Fitting a nanobody to a greasy helical surface with a polar rim

The target is a nucleic acid-binding protein from the cyanobacterium Pseudanabaena, and the binder is a nanobody, a single antibody domain that makes most of its contacts through three loops called CDRs. The site is mostly helical. Leucines, valines and isoleucines give it a greasy centre, which rewards well-fitted hydrophobic side chains. Around and between them lie lysines, an aspartate, threonines and a glutamine, whose polar groups lose water when covered and need something in return. A binder must therefore fill the greasy parts without crowding its own loops or burying polar groups badly. Every structure and every effect on binding described here was computed by a structure prediction model that scores interfaces; nothing was measured.

Target sequence: MSLWILDTNHIRYLQNSHPNILKRLVVANPKDVAITDITAEEQIRGWLKFMDVKSERCVWAYKGFRDTLAYLGTINILNFDENAYQIYLDLKKQLTNRVGTKDLQIAAIALSVGGIVVTSNYKDFGQVPNLPIEDWTL

Starting nanobody sequence: QVQLVEYGGGSVQAGGYLRLSCVASGSTSGIIVTGWYRQAPGKERELVASIYKNGEINYADSVKGRFTISRDNAKNTVYLQMNSLKPEDTAVYYCAALRVNFAFWWYWGQGTQVTVSS

Computed backbone of the complex, before any changes:
């Protein structure tokens, strides 16, 4: 039994109906698929920048924000908790500035729960020791 | 939002047939995949068949050649024709739909029991 943790780019690709990601998602048991607090945060931030009452797009932006809140209430979201934080601190020492903060946080969460990071960013995630990685774009 | 209601479950003898229907209502634009899943007692929920907005269809190996998924877009209905039923097909069958507008999520029906006796 595997726990697949989709990174933010995979969520973006899925929202654009990427065929390979869709096929993997459809076959997987929904309880075995998750995102992290990091990705949830990024989803929300993506809408905040368009929520401006002076914009012709503001109604669209508020609807997108509401739909995102509803979606986040229905999916497994893994917490950046104390255990993940300690793993993050260890990774930060080992890798210094070679991997971005958000990617290290995602990796730390994945290691804390024994999950697989689903990403096309092997360049960065591949530097993390003992991290299982899959790319569902292939 | 979207509501899914399953119809057509029941009991049948091995070798028999059933046809399930899944009627979608609500804001159905943005649904890109509709499918049938099943869960037998003590087992994990598994994909049975899926139909994509573009018409692509996939089946689990265990049902290929016996089950047929189809869609009537005018009625917002997806069907599962189940032929040559076996006792191992006994499960609760769930309709599910994946929406990918501004965010993505699965919608699930409440499920319908299919029982195949030997």

Residues are numbered sequentially along each chain, not by an antibody numbering scheme. In the starting model, the binder's CDR3 carried much of the contact. Its Phe104 reached into a pocket lined by the target's Ile11, Leu14, Leu25, Tyr71 and Ile75, while Trp106 lay against the target's Val26. CDR1 added Ile32 and Val33, which sat against the target's Leu22 and Val26. Each design below was made from the parent sequence, meaning the best one found up to that point.

The first design carried V100H, in CDR3. Val100 made only loose contact with the target's Leu14, Gln15 and Ser17. The design came out behind its parent in the prediction, so the starting sequence remained the parent. His100 stayed loosely near Gln15 and Ser17 but no longer reached Leu14. A likely reason is that a polar ring is a poorer partner for leucine than a small hydrophobic side chain.

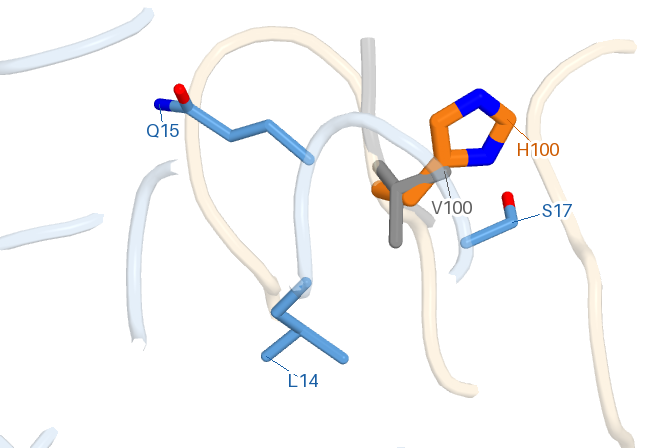
V100H in CDR3, with the old side chain in gray, the new one in orange and the target's Leu14, Gln15 and Ser17 in blue. Each close-up shows one of several predicted models, with close polar atoms joined by dashes; the description keeps to bonds found in a majority of the models.

Next came V33G, in CDR1. Val33 rested against the target's Val26, a small hydrophobic pairing. Removing the side chain made predicted binding far weaker, and the parent sequence was unchanged. The model could not place Gly33 against the target with any confidence. Glycine has no side chain to offer Val26, and it also makes a loop more flexible; either effect could contribute.

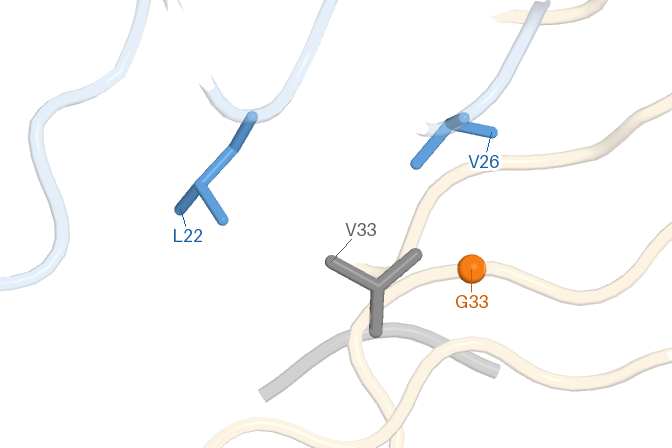
V33G in CDR1, shown with the target's Leu22 and Val26.

The third design tested A103G, near the tip of CDR3. Ala103 touched the target's Tyr71 with its single methyl group. Here predicted affinity rose by a large margin, and the design became the new parent. Gly103 sat loosely among Ile11, Leu14, Gln15 and Tyr71, while the neighbouring Phe104 gained contact with the target's Val33 and gave up its contact with Tyr71. These modest changes do not fully explain so large a gain. One inference is that losing even a methyl group let the loop settle more closely.

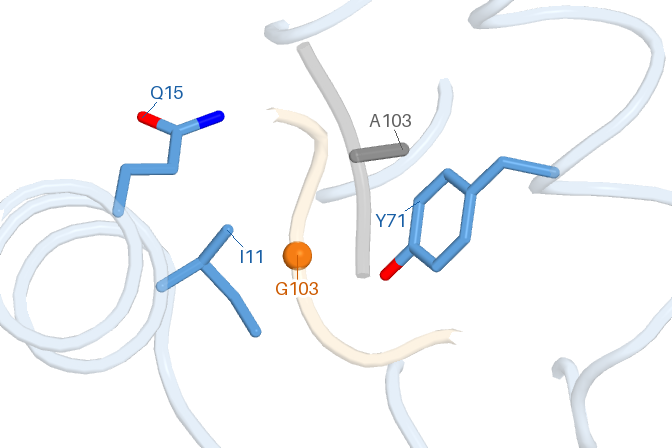
A103G in CDR3, with the old binder laid onto the new pose and the target's Ile11, Gln15 and Tyr71 drawn.

I32Q returned to CDR1, where Ile32 lay against the target's Leu22. The design was predicted to bind more weakly than its parent and was not carried forward. Gln32 kept its contact with Leu22 and added a hydrogen bond to the target's Ser17, and Phe104 regained Tyr71. The extra contacts evidently did not compensate, perhaps because a polar side chain pays a cost in lost water when set against leucine.

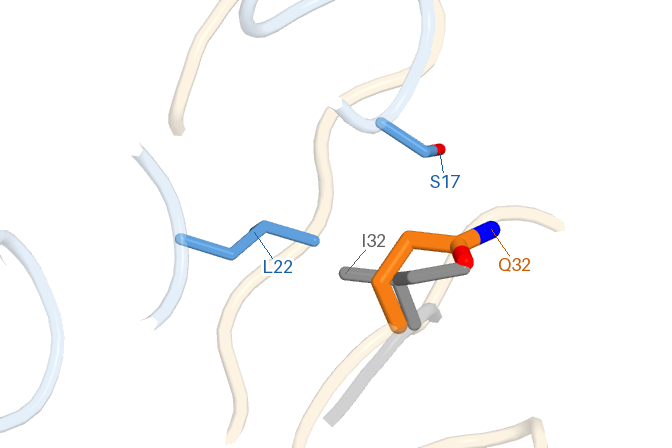
I32Q in CDR1, shown with the target's Ser17 and Leu22.

W106F exchanged one aromatic residue in CDR3 for a smaller one. In the parent, Trp106 covered the target's Val26 and Pro30. The prediction put this design far behind, and the parent stood. Phe106 still met Val26 and Pro30 and even added Leu25, but the binder's Leu47 lost Val26 and Phe104 lost Val33. Tryptophan's greater size probably matters here, since the smaller ring kept the direct contacts while the packing around it changed.

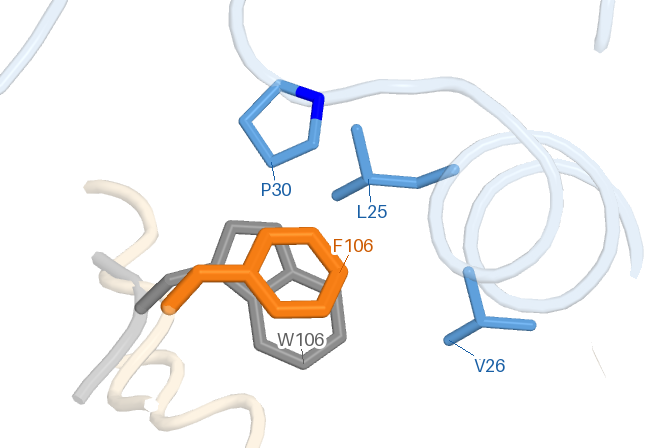
W106F in CDR3, shown with the target's Leu25, Val26 and Pro30.

W105R changed the residue next door. Trp105 lay over the target's Ala70, Tyr71 and Thr74, so this mutation traded a broad aromatic surface for a long, positively charged side chain. The design came out ahead in the prediction and became the parent, now carrying A103G/W105R. Arg105 touched only Thr74, so contact counting alone would not have predicted the gain. A polar side chain may simply suit this spot better than a large hydrophobic one.

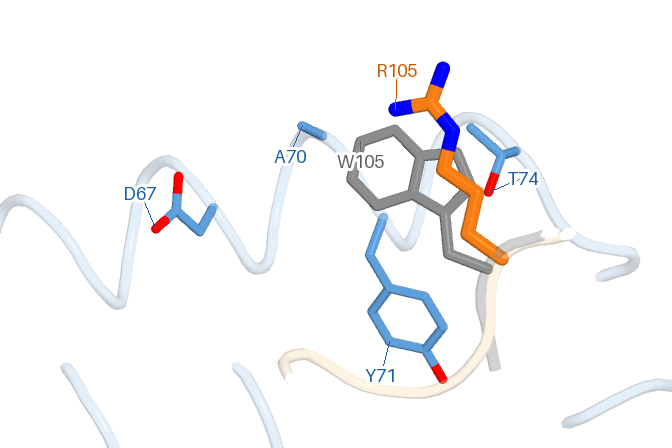
W105R in CDR3, shown with the target's Asp67, Ala70, Tyr71 and Thr74.

F102R addressed another CDR3 aromatic. Phe102 sat against the target's Trp47 and Asp67, a mixed pairing of one aromatic and one acidic residue. Predicted affinity was about level with the parent, which was kept. Arg102 held the same two contacts, and Phe104 gained the target's Leu6. The flexible arginine could plausibly replace the ring's contacts, with its positive charge tolerated near Asp67, though no salt bridge appeared in the model.

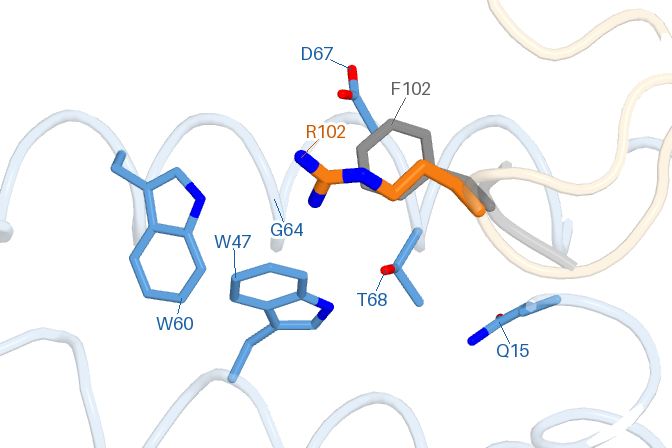
F102R in CDR3, shown with the target's Gln15, Trp47, Trp60, Gly64, Asp67 and Thr68.

Y52D moved to CDR2, where Tyr52 lay against the target's Leu22. Replacing it with a short acid left the prediction essentially unchanged, and the parent stayed in place. Asp52 made only slight contact with Leu22, and Phe104 lost Leu25. In exchange, the backbone of the binder's Arg45 hydrogen-bonded to the target's Asn29, and the backbones of Val100 and Asn101 did so to Gln15. These gains may have offset the lost hydrophobic contact.

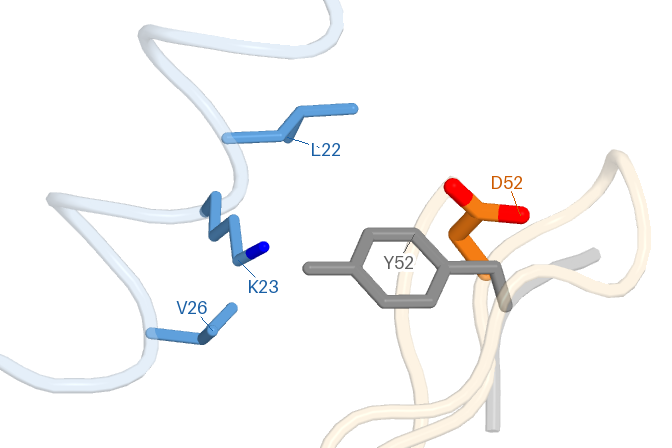
Y52D in CDR2, shown with the target's Leu22, Lys23 and Val26.

G103N put a polar side chain where the parent had none. Gly103 was in light contact with the target's Ile11, Gln15 and Tyr71. Predicted binding became far weaker, and the mutation was dropped. Yet Asn103 gained plenty: hydrogen bonds to the target's Gln43 and Thr68, and contact with Thr68 and Tyr71. Phe102 also formed a backbone hydrogen bond to Gln15 and reached Trp60. Against that, Tyr52 lost Leu22, Val100 lost Leu14 and Phe102 lost Asp67. The added bulk probably displaced the neighbouring contacts.

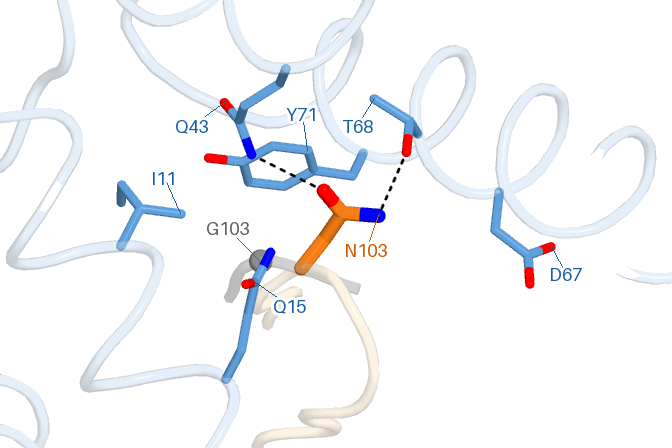
G103N in CDR3, shown with the target's Ile11, Gln15, Gln43, Asp67, Thr68 and Tyr71.

R105T asked how a short, uncharged polar residue would do where Arg105 touched the target's Thr74. The design scored about the same as its parent, which was retained. Thr105 kept contact with Thr74 and added a hydrogen bond to it. Nearby, the backbones of Asn101 and Phe102 hydrogen-bonded to Gln15 and Gln43, and Phe102 met Tyr71. The near tie suggests that arginine's positive charge is not essential here.

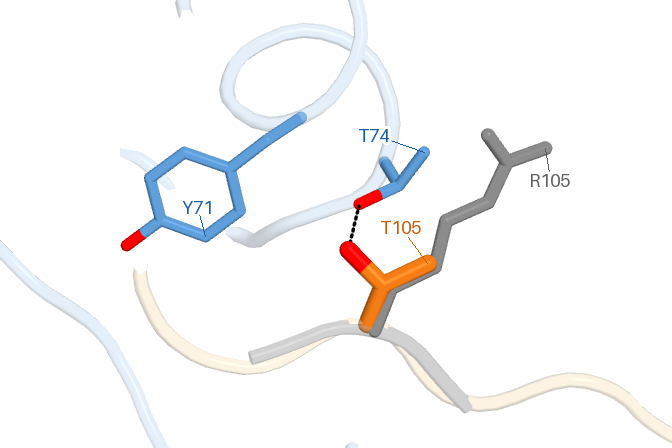
R105T in CDR3, shown with the target's Tyr71 and Thr74.

I32F kept position 32 hydrophobic but made it larger and aromatic. Ile32 was still seated against the target's Leu22. The design fell behind in the prediction, and the parent sequence did not change. Phe32 touched both Ser17 and Leu22, but Tyr52 lost its own contact with Leu22. The bigger ring may have crowded its neighbour.

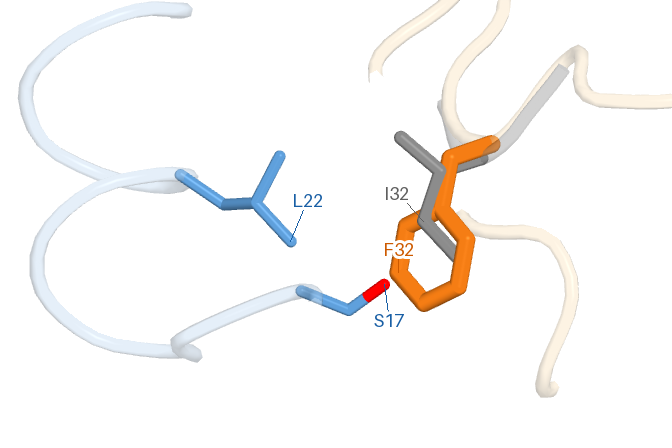
I32F in CDR1, shown with the target's Ser17 and Leu22.

F102V shortened the side chain that met the target's Trp47 and Asp67. Predicted binding was stronger, and the design became the parent, carrying A103G/W105R/F102V. Val102 let go of Trp47, kept Asp67 and picked up Thr68, while Phe104 gained Leu6. A compact side chain may fit this part of the loop better than a large ring, although the contacts alone do not prove it.

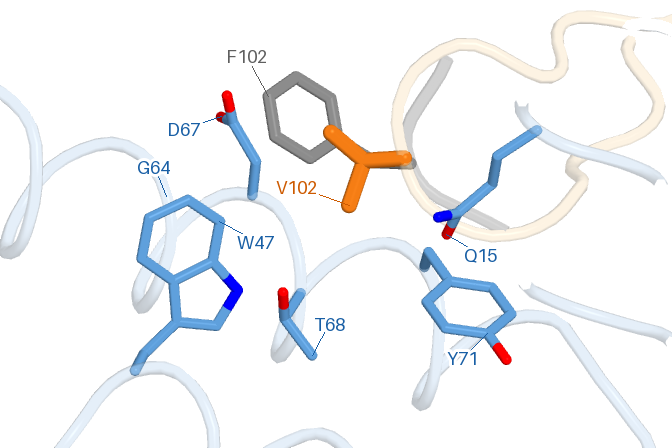
F102V in CDR3, shown with the target's Gln15, Trp47, Gly64, Asp67, Thr68 and Tyr71.

G103F placed a large aromatic residue at position 103, where the glycine's backbone now hydrogen-bonded to the target's Gln15. This design was predicted to be far worse, and the parent was kept. Phe103 covered Ile11, Gln43, Thr68 and Tyr71, and the hydrogen bond to Gln15 passed to the backbone of Val102. But Val100 lost Leu14, Val102 lost Asp67 and Phe104 lost Val33. Again, size at this position is the likely trouble.

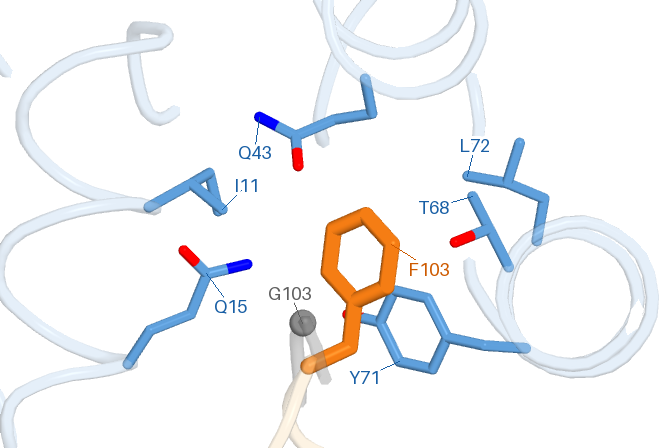
G103F in CDR3, shown with the target's Ile11, Gln15, Gln43, Thr68, Tyr71 and Leu72.

Y52F removed only a hydroxyl group from the CDR2 tyrosine that lay against the target's Leu22. Predicted affinity barely moved, so the parent was not replaced. Phe52 kept Leu22 and added contact with Lys23. The hydroxyl group therefore seems to contribute little.

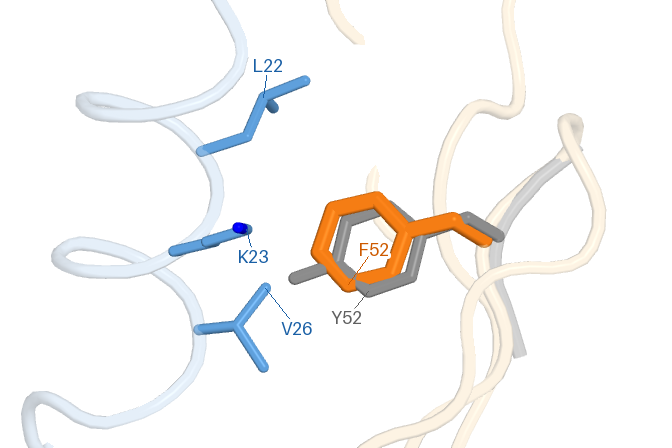
Y52F in CDR2, shown with the target's Leu22, Lys23 and Val26.

G103R tested a long, charged side chain in place of Gly103 and its backbone hydrogen bond to Gln15. Predicted affinity fell sharply, and the parent stood. Arg103 made only slight contact with Tyr71 and Thr74. Ile32 gained Ser17, and the backbone of Phe104 hydrogen-bonded to Thr74, but Glu44 lost its hydrogen bond to Asn29, Val102 lost Thr68 and Phe104 lost Leu6. A long side chain here apparently cost more than it returned.

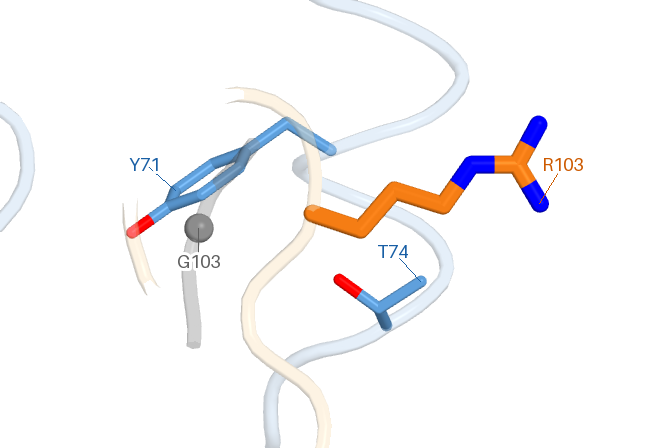
G103R in CDR3, with the old binder laid onto the new pose and the target's Tyr71 and Thr74 drawn.

The best design overall is the one carrying A103G/W105R/F102V, predicted to bind far more strongly than the starting nanobody.

Final nanobody sequence: QVQLVEYGGGSVQAGGYLRLSCVASGSTSGIIVTGWYRQAPGKERELVASIYKNGEINYADSVKGRFTISRDNAKNTVYLQMNSLKPEDTAVYYCAALRVNVGFRWYWGQGTQVTVSS

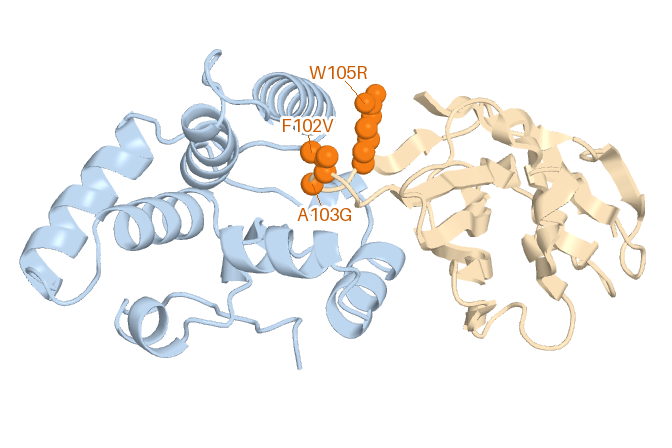
The whole final complex, with the target in pale blue, the binder in pale orange and the changed side chains at positions 102, 103 and 105 as orange spheres.

Taken together, the predictions favor a binder that fills the greasy centre of this site and keeps the tip of CDR3 slim. Position 103 gives the clearest lesson: glycine was favored over alanine, asparagine, phenylalanine and arginine, even when the larger residues made more contacts of their own. At 106, tryptophan was strongly preferred to phenylalanine against the target's Val26 and Pro30. In CDR1, valine at 33 was far better than glycine, and isoleucine at 32 beat both a polar and a bulkier aromatic replacement beside Leu22. Valine at 100 was preferred to histidine near Leu14.

Other positions leave more room. At 105, a polar residue is favored over tryptophan, with arginine and threonine nearly equal. At 102, compact valine did better than phenylalanine, which was itself level with arginine. Position 52 tolerated tyrosine, phenylalanine and aspartate alike. Phe104 was never varied, but in the final model it touches seven target residues, from Leu6 to Ile75, so a large hydrophobic side chain looks worth keeping there. What to avoid is bulk at 103, lost volume at 33 or 106, and the assumption that more contacts mean stronger predicted binding.